Biochemist: The target is a bacterial acylphosphatase: MKRFRAVVRGRVQGVGFRYYTQEKAMSLGLVGYVRNRPDRTVEVIAEGPADTMEEFLRWLHQGPSSASVTRVHVYWQTPQYEFDTFEVRF

The starting antibody Fv, numbered sequentially along each chain, is: VH: QVQLVQSGAEVKKPGSSVKVSCKASGGTDSIYGIHWVRQAPGQGLEWIGRILTFFDYTNYNQKFKGRATITADKSTSTAYMELSSLRSEDTAVYYCARVTTHYGRAFSYWGQGTLVTVSS VL: QIQLTQSPSSLSASVGDRVTITCSASSSVSNIYWYQQKPGKAPKAWIYYNTNLISGVPSRFSGSGSGTDYTLTISSLQPEDFATYYCQQYNRGITTFGGGTKVEIK

This is the structural model for those sequences.
Amino acid sequence: MKRFRAVVRGRVQGVGFRYYTQEKAMSLGLVGYVRNRPDRTVEVIAEGPADTMEEFLRWLHQGPSSASVTRVHVYWQTPQYEFDTFEVRF
Amino acid sequence: QVQLVQSGAEVKKPGSSVKVSCKASGGTDSIYGIHWVRQAPGQGLEWIGRILTFFDYTNYNQKFKGRATITADKSTSTAYMELSSLRSEDTAVYYCARVTTHYGRAFSYWGQGTLVTVSS
Amino acid sequence: QIQLTQSPSSLSASVGDRVTITCSASSSVSNIYWYQQKPGKAPKAWIYYNTNLISGVPSRFSGSGSGTDYTLTISSLQPEDFATYYCQQYNRGITTFGGGTKVEIK
């Protein structure tokens, strides 16, 4: 089991990014949250199996067609199992 | 609307095991986390454990470690709680419950409850 | 595991009374949830994140507190409020409930 915190940079706020991220994570069965940060980045916390986590990370590097992702900073962490679902936080 | 439907009441002898089922239906959410909570007659709520169904990851109240086993079948959207080495003190209504995305960690959906009676 | 102690375990009150129920944690918690339960029924979520009312919960209910000490208050008790109330916390995949407070008609 894996966990990461990702910071997504680019044109990623105000383009529906959080809602597409939730949809993708839920389709993969992942748990965690996504939120906008004051520095105009998007923060993603996710937990799940290694192979689906890698798939989700690849998706985050692309993002939805409405966004322009320039970089994803990934911080791998020890799983905490603190989530039951994947949510959008504000 | 999410609905949790549990298996029917059971009468068991001490030393035996019971397995209660909880089928989720309705709503747009996948079955992710299912929690099990029991309530002995005239007593308070007692959390047994939970499962994250996609990884079969479980957390248990330490009181029930070694006796409770929580499993799930994603193909049928059904969770199970098995309690072994039953004692009369295990007589209770057993609930399954689920959190929604709207209310933090509050259990917003509850099954109807399953009465398990352990008598010698 | 964090222990939650509710007080009182039961109380008798009249319609219109102000009722206060306490929930004390064995160590600091960030969030407390409250449930209402009537006999023969599953509990209903009532208050989340210490102070926020679940949709449909009357405004006479309020939650407050921080750290280890939390309260649920009913400003003017109504006939439909006679029930047992439970507090709950969640930390790192582990849930605990308080022992409950039964509110009865005097």
């Amino acid at each position: 089991m894996k966990r990461f915190r990702a910071v997504v940079r680019g044109r990623v706020q105000g383009v529906g990014f959080r809602y597409y991220t939730q949809e993708k994570a839920m389709s993969l069965g992942l748990v965690g949250y996504v939120r906008n940060r004051p520095d105009r980045t998007v923060e993603v916390i996710a937990e799940g199996p290694a192979d689906t986590m890698e798939e989700f990370l690849r998706w985050l590097h692309q993002g939805p067609s409405s966004a322009s992702v320039t970089r994803v900073h990934v911080y791998w962490q020890t799983p905490q199992y603190e989530f039951d679902t994947f949510e959008v936080r504000f | 609307q999410v609905q949790l439907v549990q298996s029917g009441a059971e009468v068991k002898k001490p030393g035996s095991s019971v397995k209660v089922s909880c089928k989720a239906s309705g709503g747009t959410d996948s079955i992710y986390g299912i929690h099990w909570v029991r309530q002995a007659p005239g007593q308070g709520l007692e959390w047994i454990g939970r499962i994250l169904t996609f990884f079969d990851y479980t957390n248990y109240n330490q009181k029930f470690k070694g006796r409770a086993t929580i499993t799930a079948d994603k193909s049928t959207s059904t969770a199970y709680m098995e309690l072994s080495s039953l004692r009369s003190e295990d007589t209770a209504v057993y609930y399954c419950a689920r959190v929604t995305t709207h209310y933090g960690r509050a259990f917003s959906y509850w099954g109807q409850g399953t009465l398990v009676t352990v008598s010698s | 595991q964090i222990q939650l102690t509710q007080s009182p375990s039961s109380l008798s009150a009249s319609v219109g009374d102000r009722v206060t129920i306490t929930c004390s944690a064995s160590s600091s918690v960030s969030n407390i949830y409250w449930y209402q339960q009537k006999p023969g029924k599953a509990p209903k979520a009532w208050i989340y994140y210490n102070t926020n009312l679940i949709s449909g919960v009357p405004s006479r209910f309020s939650g407050s507190g921080s750290g280890t000490d939390y309260t649920l208050t009913i400003s003017s008790l109504q006939p439909e409020d006679f029930a047992t109330y439970y507090c709950q916390q969640y930390n790192r995949g582990i849930t605990t409930f308080g022992g409950g407070t039964k509110v009865e008609i005097k």

Structural biologist: All structures and binding effects here are computed, and none has been tested by experiment.

Biochemist: With H: and L: marking the antibody chains and target residues unprefixed, what does H:G33->L/H:F55->Y/H:Y57->F do?

Structural biologist: Predicted binding is reduced, so the starting design stays the reference, our best so far. There, H:G33 grazes D84, H:F55 rests against M1, G48 and P49, and H:Y57 lies against Y81. The variant cannot be placed reliably. Leucine may crowd D84, but no swap is isolated.

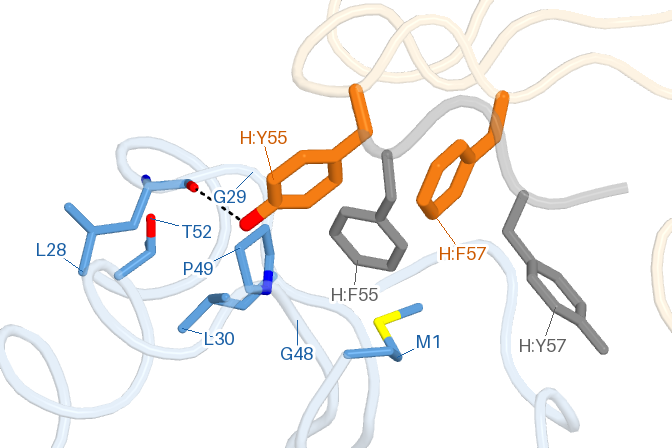
H:F55->Y/H:Y57->F near M1, G48 and P49, with old side chains gray, new ones orange and target residues blue. Throughout, dashed lines are the polar contacts of just the one model drawn; only those that persist from model to model count as bonds in the text.

Biochemist: What about H:R105->F/L:N52->R?

Structural biologist: It improves predicted binding and becomes the reference. In CDR-H3, H:105 trades a salt bridge with D84 for packing against F83, while L:R52 just reaches F90. The H:G104 backbone gains a hydrogen bond to E87, although H:Y32 and H:R50 each lose one. Aromatic packing may be worth more than a second positive charge at D84, which already pairs with H:R50, but either swap could contribute.

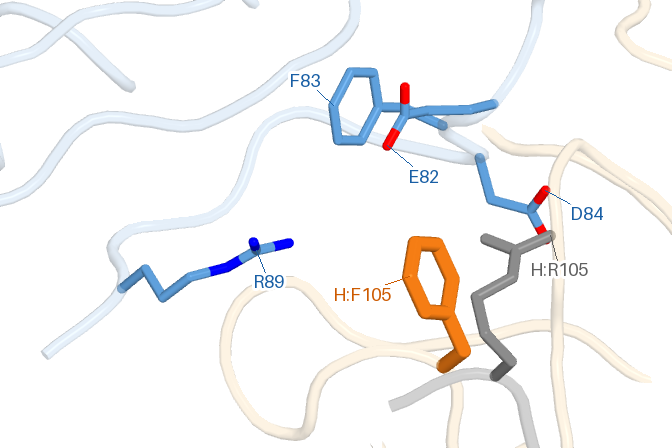
H:R105->F beside F83 and D84.

Biochemist: How does H:F54->V/L:R92->K fare?

Structural biologist: Predicted binding is improved, and both swaps carry forward. The smaller H:V54 still meets G29, suggesting that a ring is unnecessary there. L:K92 keeps arginine's hydrogen bond to Q80 and its contact with E82, and adds packing against Q80.

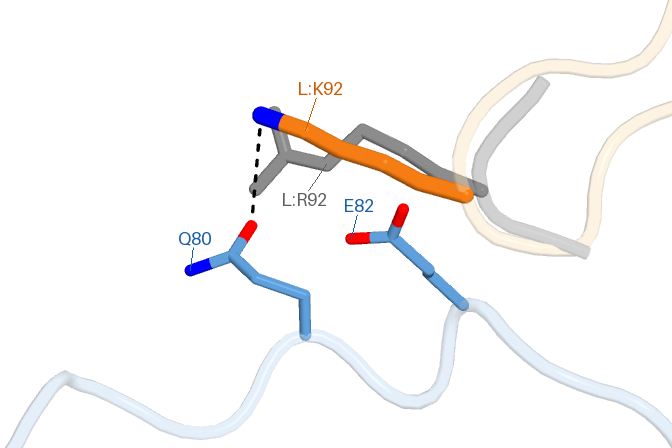
L:R92->K beside Q80 and E82.

Biochemist: And H:I31->N/H:F105->S?

Structural biologist: Predicted binding is greatly reduced, so the reference stands. The antibody shifts, and H:N31 fails to replace isoleucine's contacts with M26 and G29. H:S105 hydrogen-bonds to E87 but gives up F83. The new polar contacts apparently cannot repay the lost packing, though the two swaps' effects are entangled.

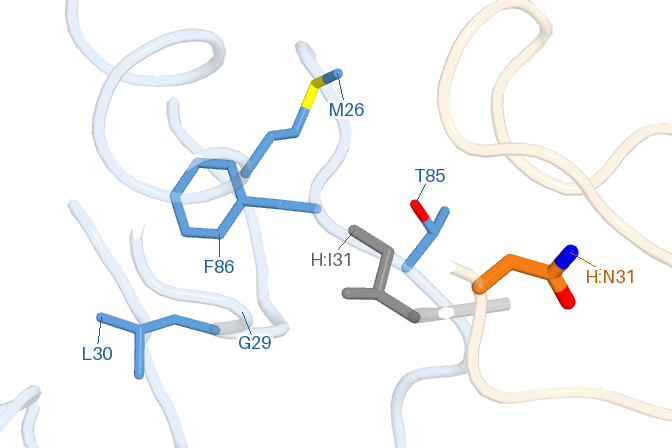
H:I31->N near M26, G29 and T85.

Biochemist: What happens with H:Y57->D/H:Y103->F/L:G93->I?

Structural biologist: Predicted binding is sharply reduced, and the variant is dropped. In the reference, H:Y57 leans on Y81, H:Y103 brushes E87, and L:G93 skims Y81 and E82. No dependable pose emerges after the swaps. Replacing a ring with a short acid beside Y81 is a plausible cost, as is added bulk at L:93.

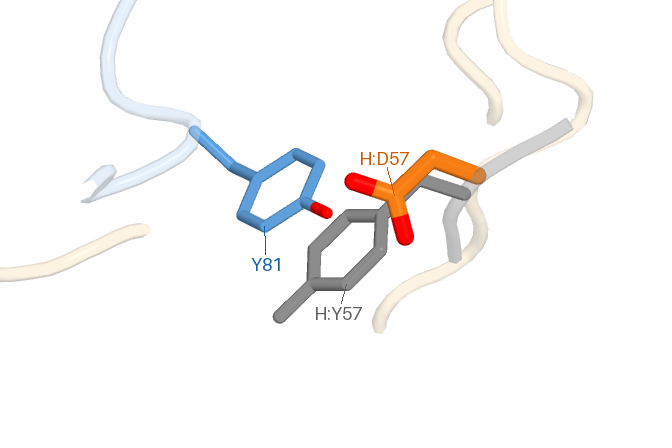
H:Y57->D beside Y81, with the variant laid onto the earlier design's pose.

Biochemist: What does H:T101->S/H:F105->S give?

Structural biologist: A large reduction in predicted binding, so neither swap stays. H:S101 still touches M26, as threonine does, but H:S105 loses F83 and only grazes E87. The bond from H:G104 to E87 also disappears. That points toward the missing ring, without clearing H:S101.

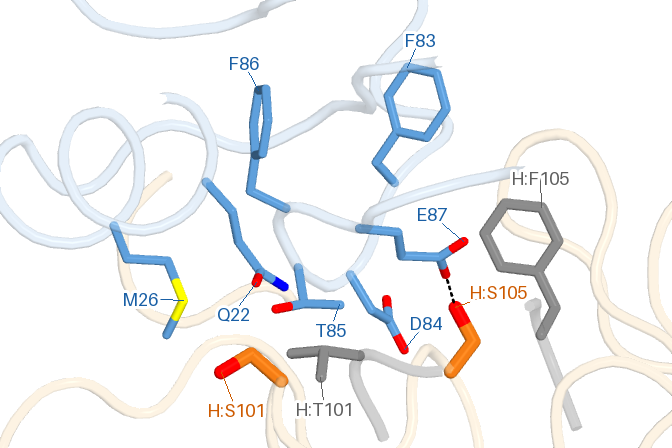
H:T101->S/H:F105->S near M26, F83 and E87.

Biochemist: How about H:T100->K/H:T101->V?

Structural biologist: Predicted binding is strongly reduced, and the reference holds. H:100 loses its faint contact with T85. H:V101 no longer rests on M26 and only skims Q22 and T85. Valine resembles threonine in shape but lacks its hydroxyl, so that group may matter, or the lysine may disturb the loop.

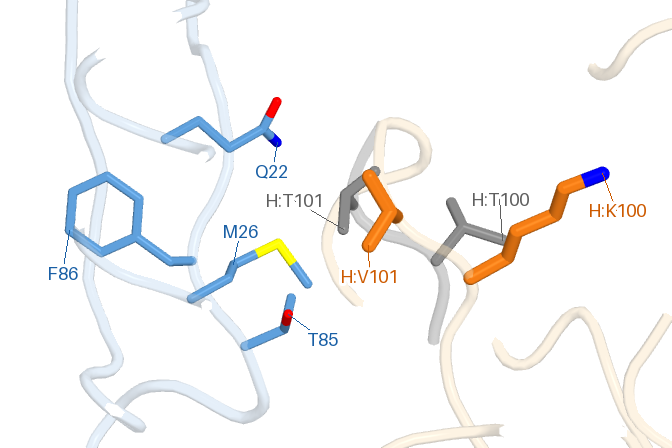
H:T100->K/H:T101->V near Q22, M26 and T85.

Biochemist: And H:T101->S alone?

Structural biologist: It greatly reduces predicted binding, so threonine stays. Packing against M26 gives way to glancing contacts. H:I31 also loses M26, and H:G33 loses its backbone hydrogen bond with D84. Serine keeps the hydroxyl but lacks the methyl group, which probably helps seat the loop against the nonpolar M26 side chain on the target's helix.

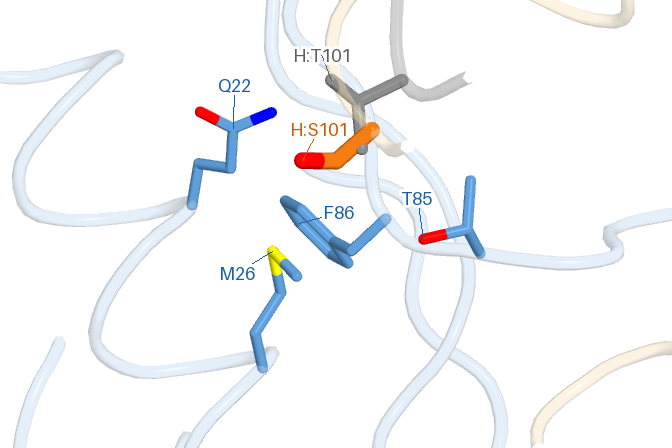
H:T101->S among Q22, M26, T85 and F86.

Biochemist: What does H:Y57->H do?

Structural biologist: Predicted binding is much reduced, and tyrosine is retained. Histidine still contacts Y81, but the bond between H:G33 and D84 goes, as does the packing of L:K92 against Q80. A smaller, more polar ring in CDR-H2 may support this target loop less well.

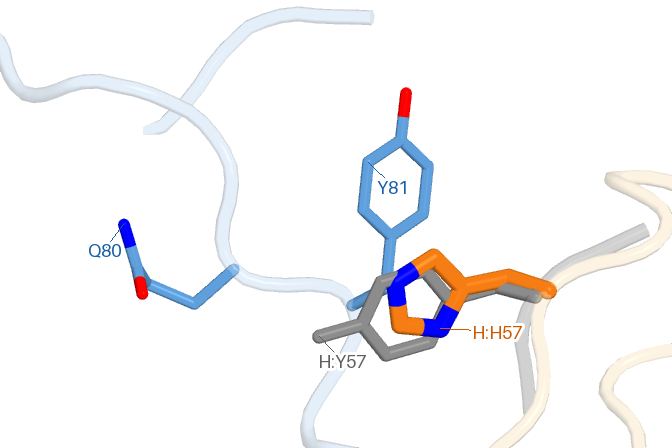
H:Y57->H near Q80 and Y81, with the old binder laid onto the new pose.

Biochemist: What comes of H:I31->N/L:N31->D?

Structural biologist: Predicted binding is improved, making this the reference. H:N31 gives up G29, keeps M26 and adds a hydrogen bond from its backbone to T85. L:31 has no stable target contact before or after. Neither swap earns sole credit, but the earlier loss with H:N31 evidently depends on its accompanying swap.

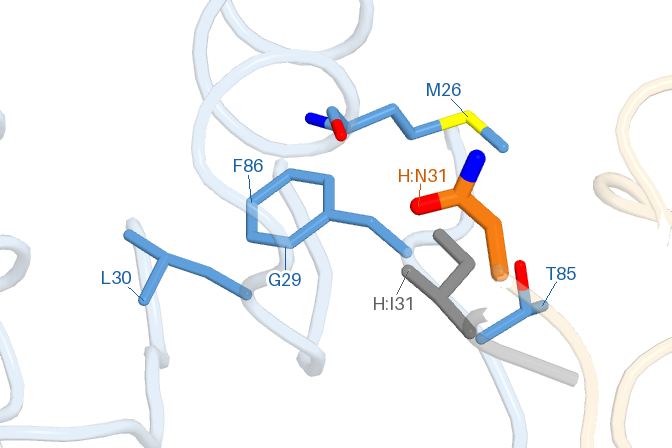
H:I31->N beside M26, G29 and T85.

Biochemist: How does H:T101->S behave in this background?

Structural biologist: It reduces predicted binding and is discarded. H:T101 here both contacts M26 and forms a backbone-to-backbone hydrogen bond with V88, whereas serine merely brushes them. H:N31 also loses its hold on M26 and T85. Again, the methyl group seems to support contacts beyond its own.

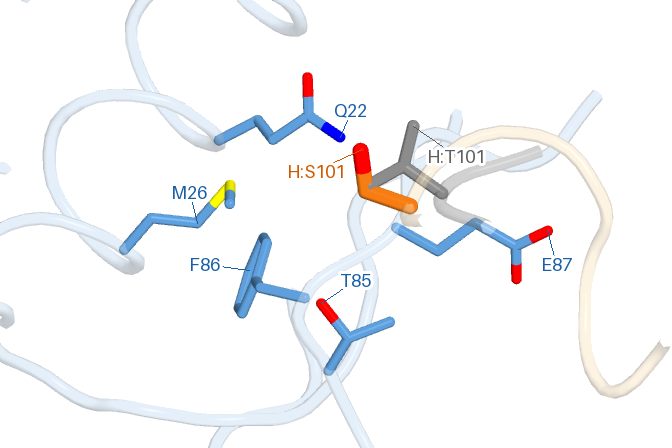
H:T101->S near M26, T85 and E87.

Biochemist: What about H:R50->Y/H:F105->M?

Structural biologist: Predicted binding is greatly reduced, leaving the reference in place. H:R50 normally forms a salt bridge with D84 and a hydrogen bond to the Y81 backbone, while H:F105 meets F83. The variant has no trustworthy pose. Tyrosine lacks the charge and methionine the ring, and either loss could matter.

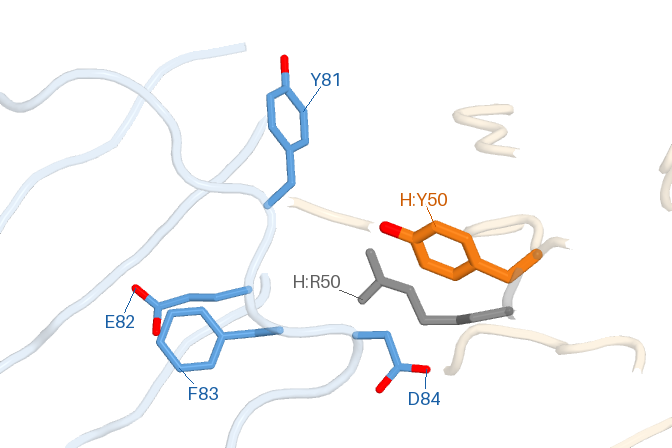
H:R50->Y near Y81 and D84.

Biochemist: And H:D29->F?

Structural biologist: This improves predicted binding and joins the reference. Neither side chain at this CDR-H1 position touches the target consistently, though nearby H:N31 gains a hydrogen bond to the M26 backbone. An effect on loop shape is possible, but direct contacts don't explain the gain.

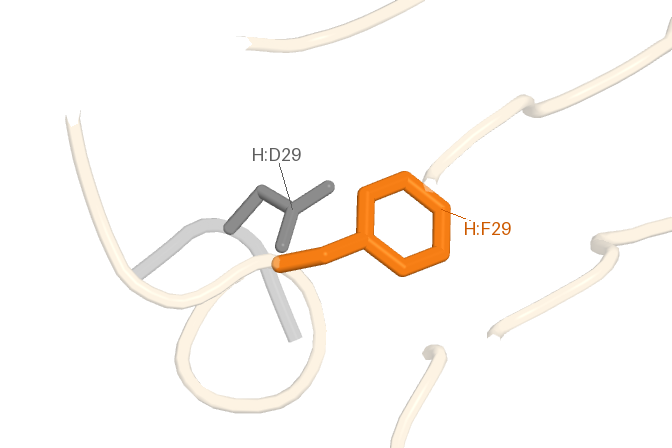
H:D29->F, with no target residue close enough to be drawn.

Biochemist: What is the effect of L:Y49->V?

Structural biologist: Predicted binding is reduced, so tyrosine remains. From CDR-L2, it hydrogen-bonds to E87 and R89 and lies against R89. Valine, short and without a hydroxyl, makes no lasting contact. The bonds from H:T101 to V88 and from L:R52 to F90 also vanish, suggesting that the target's whole C-terminal stretch is held more loosely.

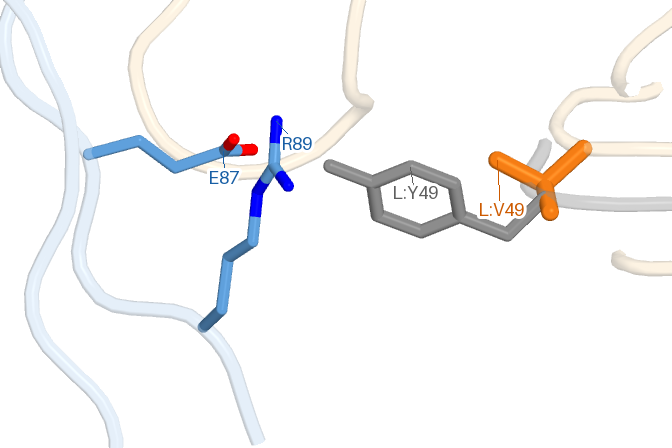
L:Y49->V beside E87 and R89.

Biochemist: How does H:G33->R turn out?

Structural biologist: Predicted binding is severely reduced, and glycine is kept. Its backbone hydrogen-bonds to the backbone of D84, whereas the arginine variant cannot be positioned with confidence. Such a close approach probably leaves little room for a side chain, which also fits the earlier leucine variant.

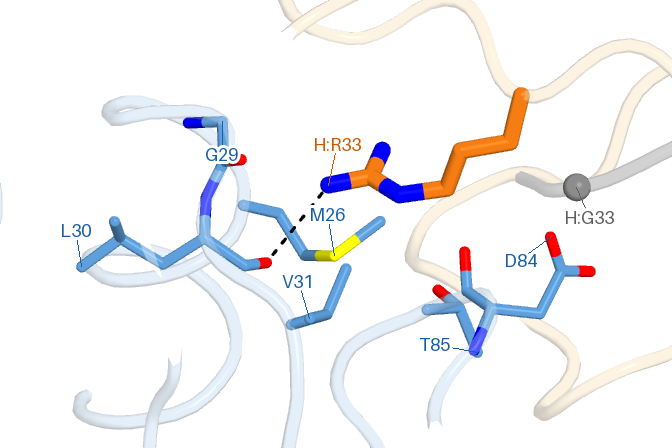
H:G33->R near M26, D84 and T85.

Biochemist: What happens with H:N31->I/L:K92->S?

Structural biologist: The pair reduces predicted binding and is set aside. H:I31 retains the M26 packing and the backbone bond to T85, but cannot make asparagine's hydrogen bond to the M26 backbone. The short L:S92 loses lysine's bond to Q80. Either missing bond could account for the result.

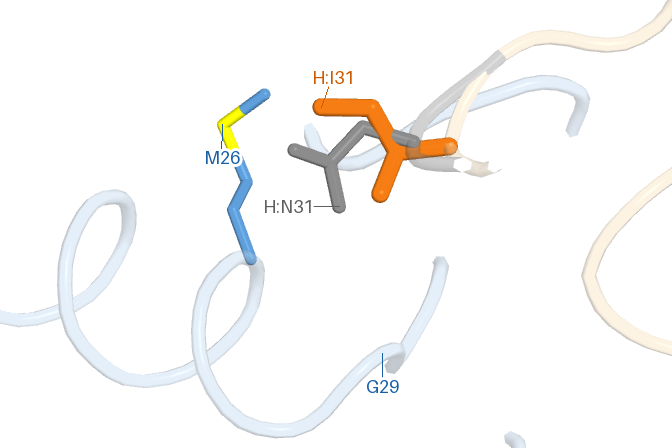
H:N31->I beside M26 and G29.

Biochemist: And H:T53->P/H:H102->T/H:Y103->M?

Structural biologist: Predicted binding is improved, and all three enter the reference. H:T102 settles against F90, where histidine only skims E87 and V88. H:103 still just grazes E87, and H:53 still lacks a steady contact, although H:F55 gains Y81. The F90 contact may help, and proline may stiffen CDR-H2, but their shares are unknown.

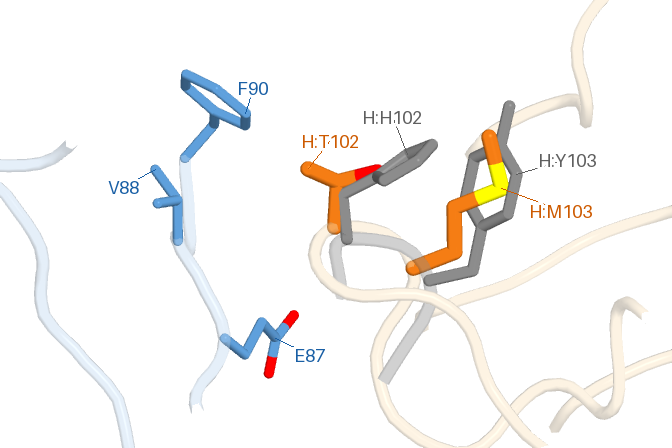
H:H102->T/H:Y103->M near E87, V88 and F90.

Biochemist: What does H:N31->R/H:T101->H do?

Structural biologist: Predicted binding is reduced, so neither is adopted. H:R31 preserves asparagine's contacts and adds G29. H:H101 keeps the backbone bond with V88 but loses M26, while H:V99 loses T85 and L:Y90 loses its bond to D84. Given the serine variants, replacing threonine is the likelier cause.

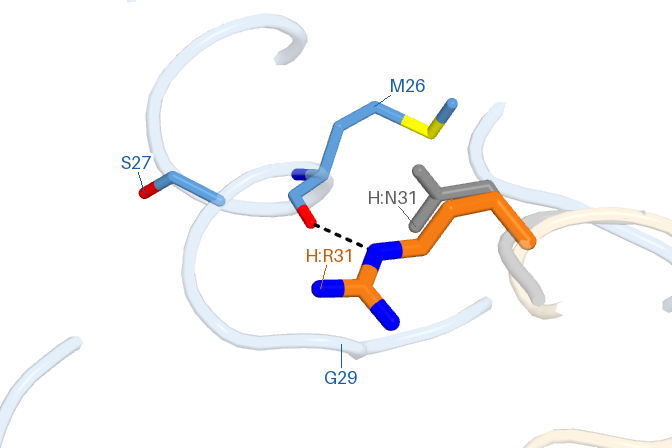
H:N31->R near M26, S27 and G29.

Biochemist: Which design is best overall?

Structural biologist: The one carrying H:D29->F/H:I31->N/H:T53->P/H:F54->V/H:H102->T/H:Y103->M/H:R105->F and L:N31->D/L:N52->R/L:R92->K. Its predicted binding is greatly improved over the start, and its interface is modelled with confidence.

Its sequence is: VH: QVQLVQSGAEVKKPGSSVKVSCKASGGTFSNYGIHWVRQAPGQGLEWIGRILPVFDYTNYNQKFKGRATITADKSTSTAYMELSSLRSEDTAVYYCARVTTTMGFAFSYWGQGTLVTVSS VL: QIQLTQSPSSLSASVGDRVTITCSASSSVSDIYWYQQKPGKAPKAWIYYNTRLISGVPSRFSGSGSGTDYTLTISSLQPEDFATYYCQQYNKGITTFGGGTKVEIK

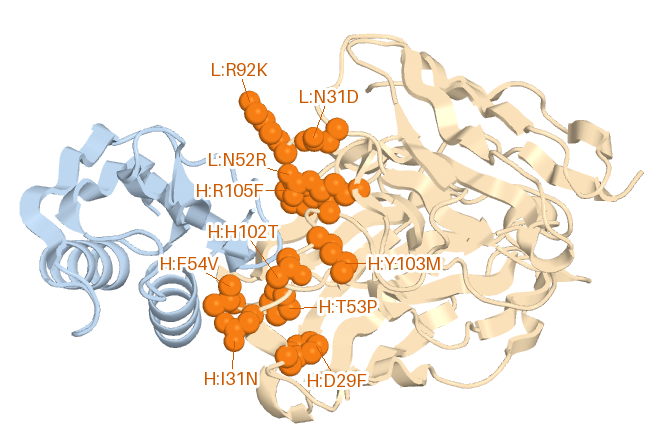
The final complex, with the target pale blue, the binder pale orange and side chains that differ from the start as orange spheres.

Biochemist: So what does this target want from a binder?

Structural biologist: The predictions favor a close fit around the loop from Q80 to T85. D84 takes a positive charge from H:R50, hydrogen bonds from H:H35 and L:Y90, and a backbone bond from the tiny H:G33. The target's rings favor aromatic partners, with H:F55 and H:Y57 at Y81 and H:F105 at F83. A long hydrogen-bond donor, L:K92, reaches Q80.

On the helix, M26 favors threonine at H:101, with H:N31 adding packing and a hydrogen bond. From E87 to F90, L:Y49 supplies a ring and a hydroxyl, supported by H:T102, L:R52 and the CDR-H3 backbone.

Single swaps argue against arginine at H:33, histidine at H:57, serine at H:101 and valine at L:49. Combined swaps suggest, less directly, that a binder should avoid losing the charge at H:50 or the ring at H:105.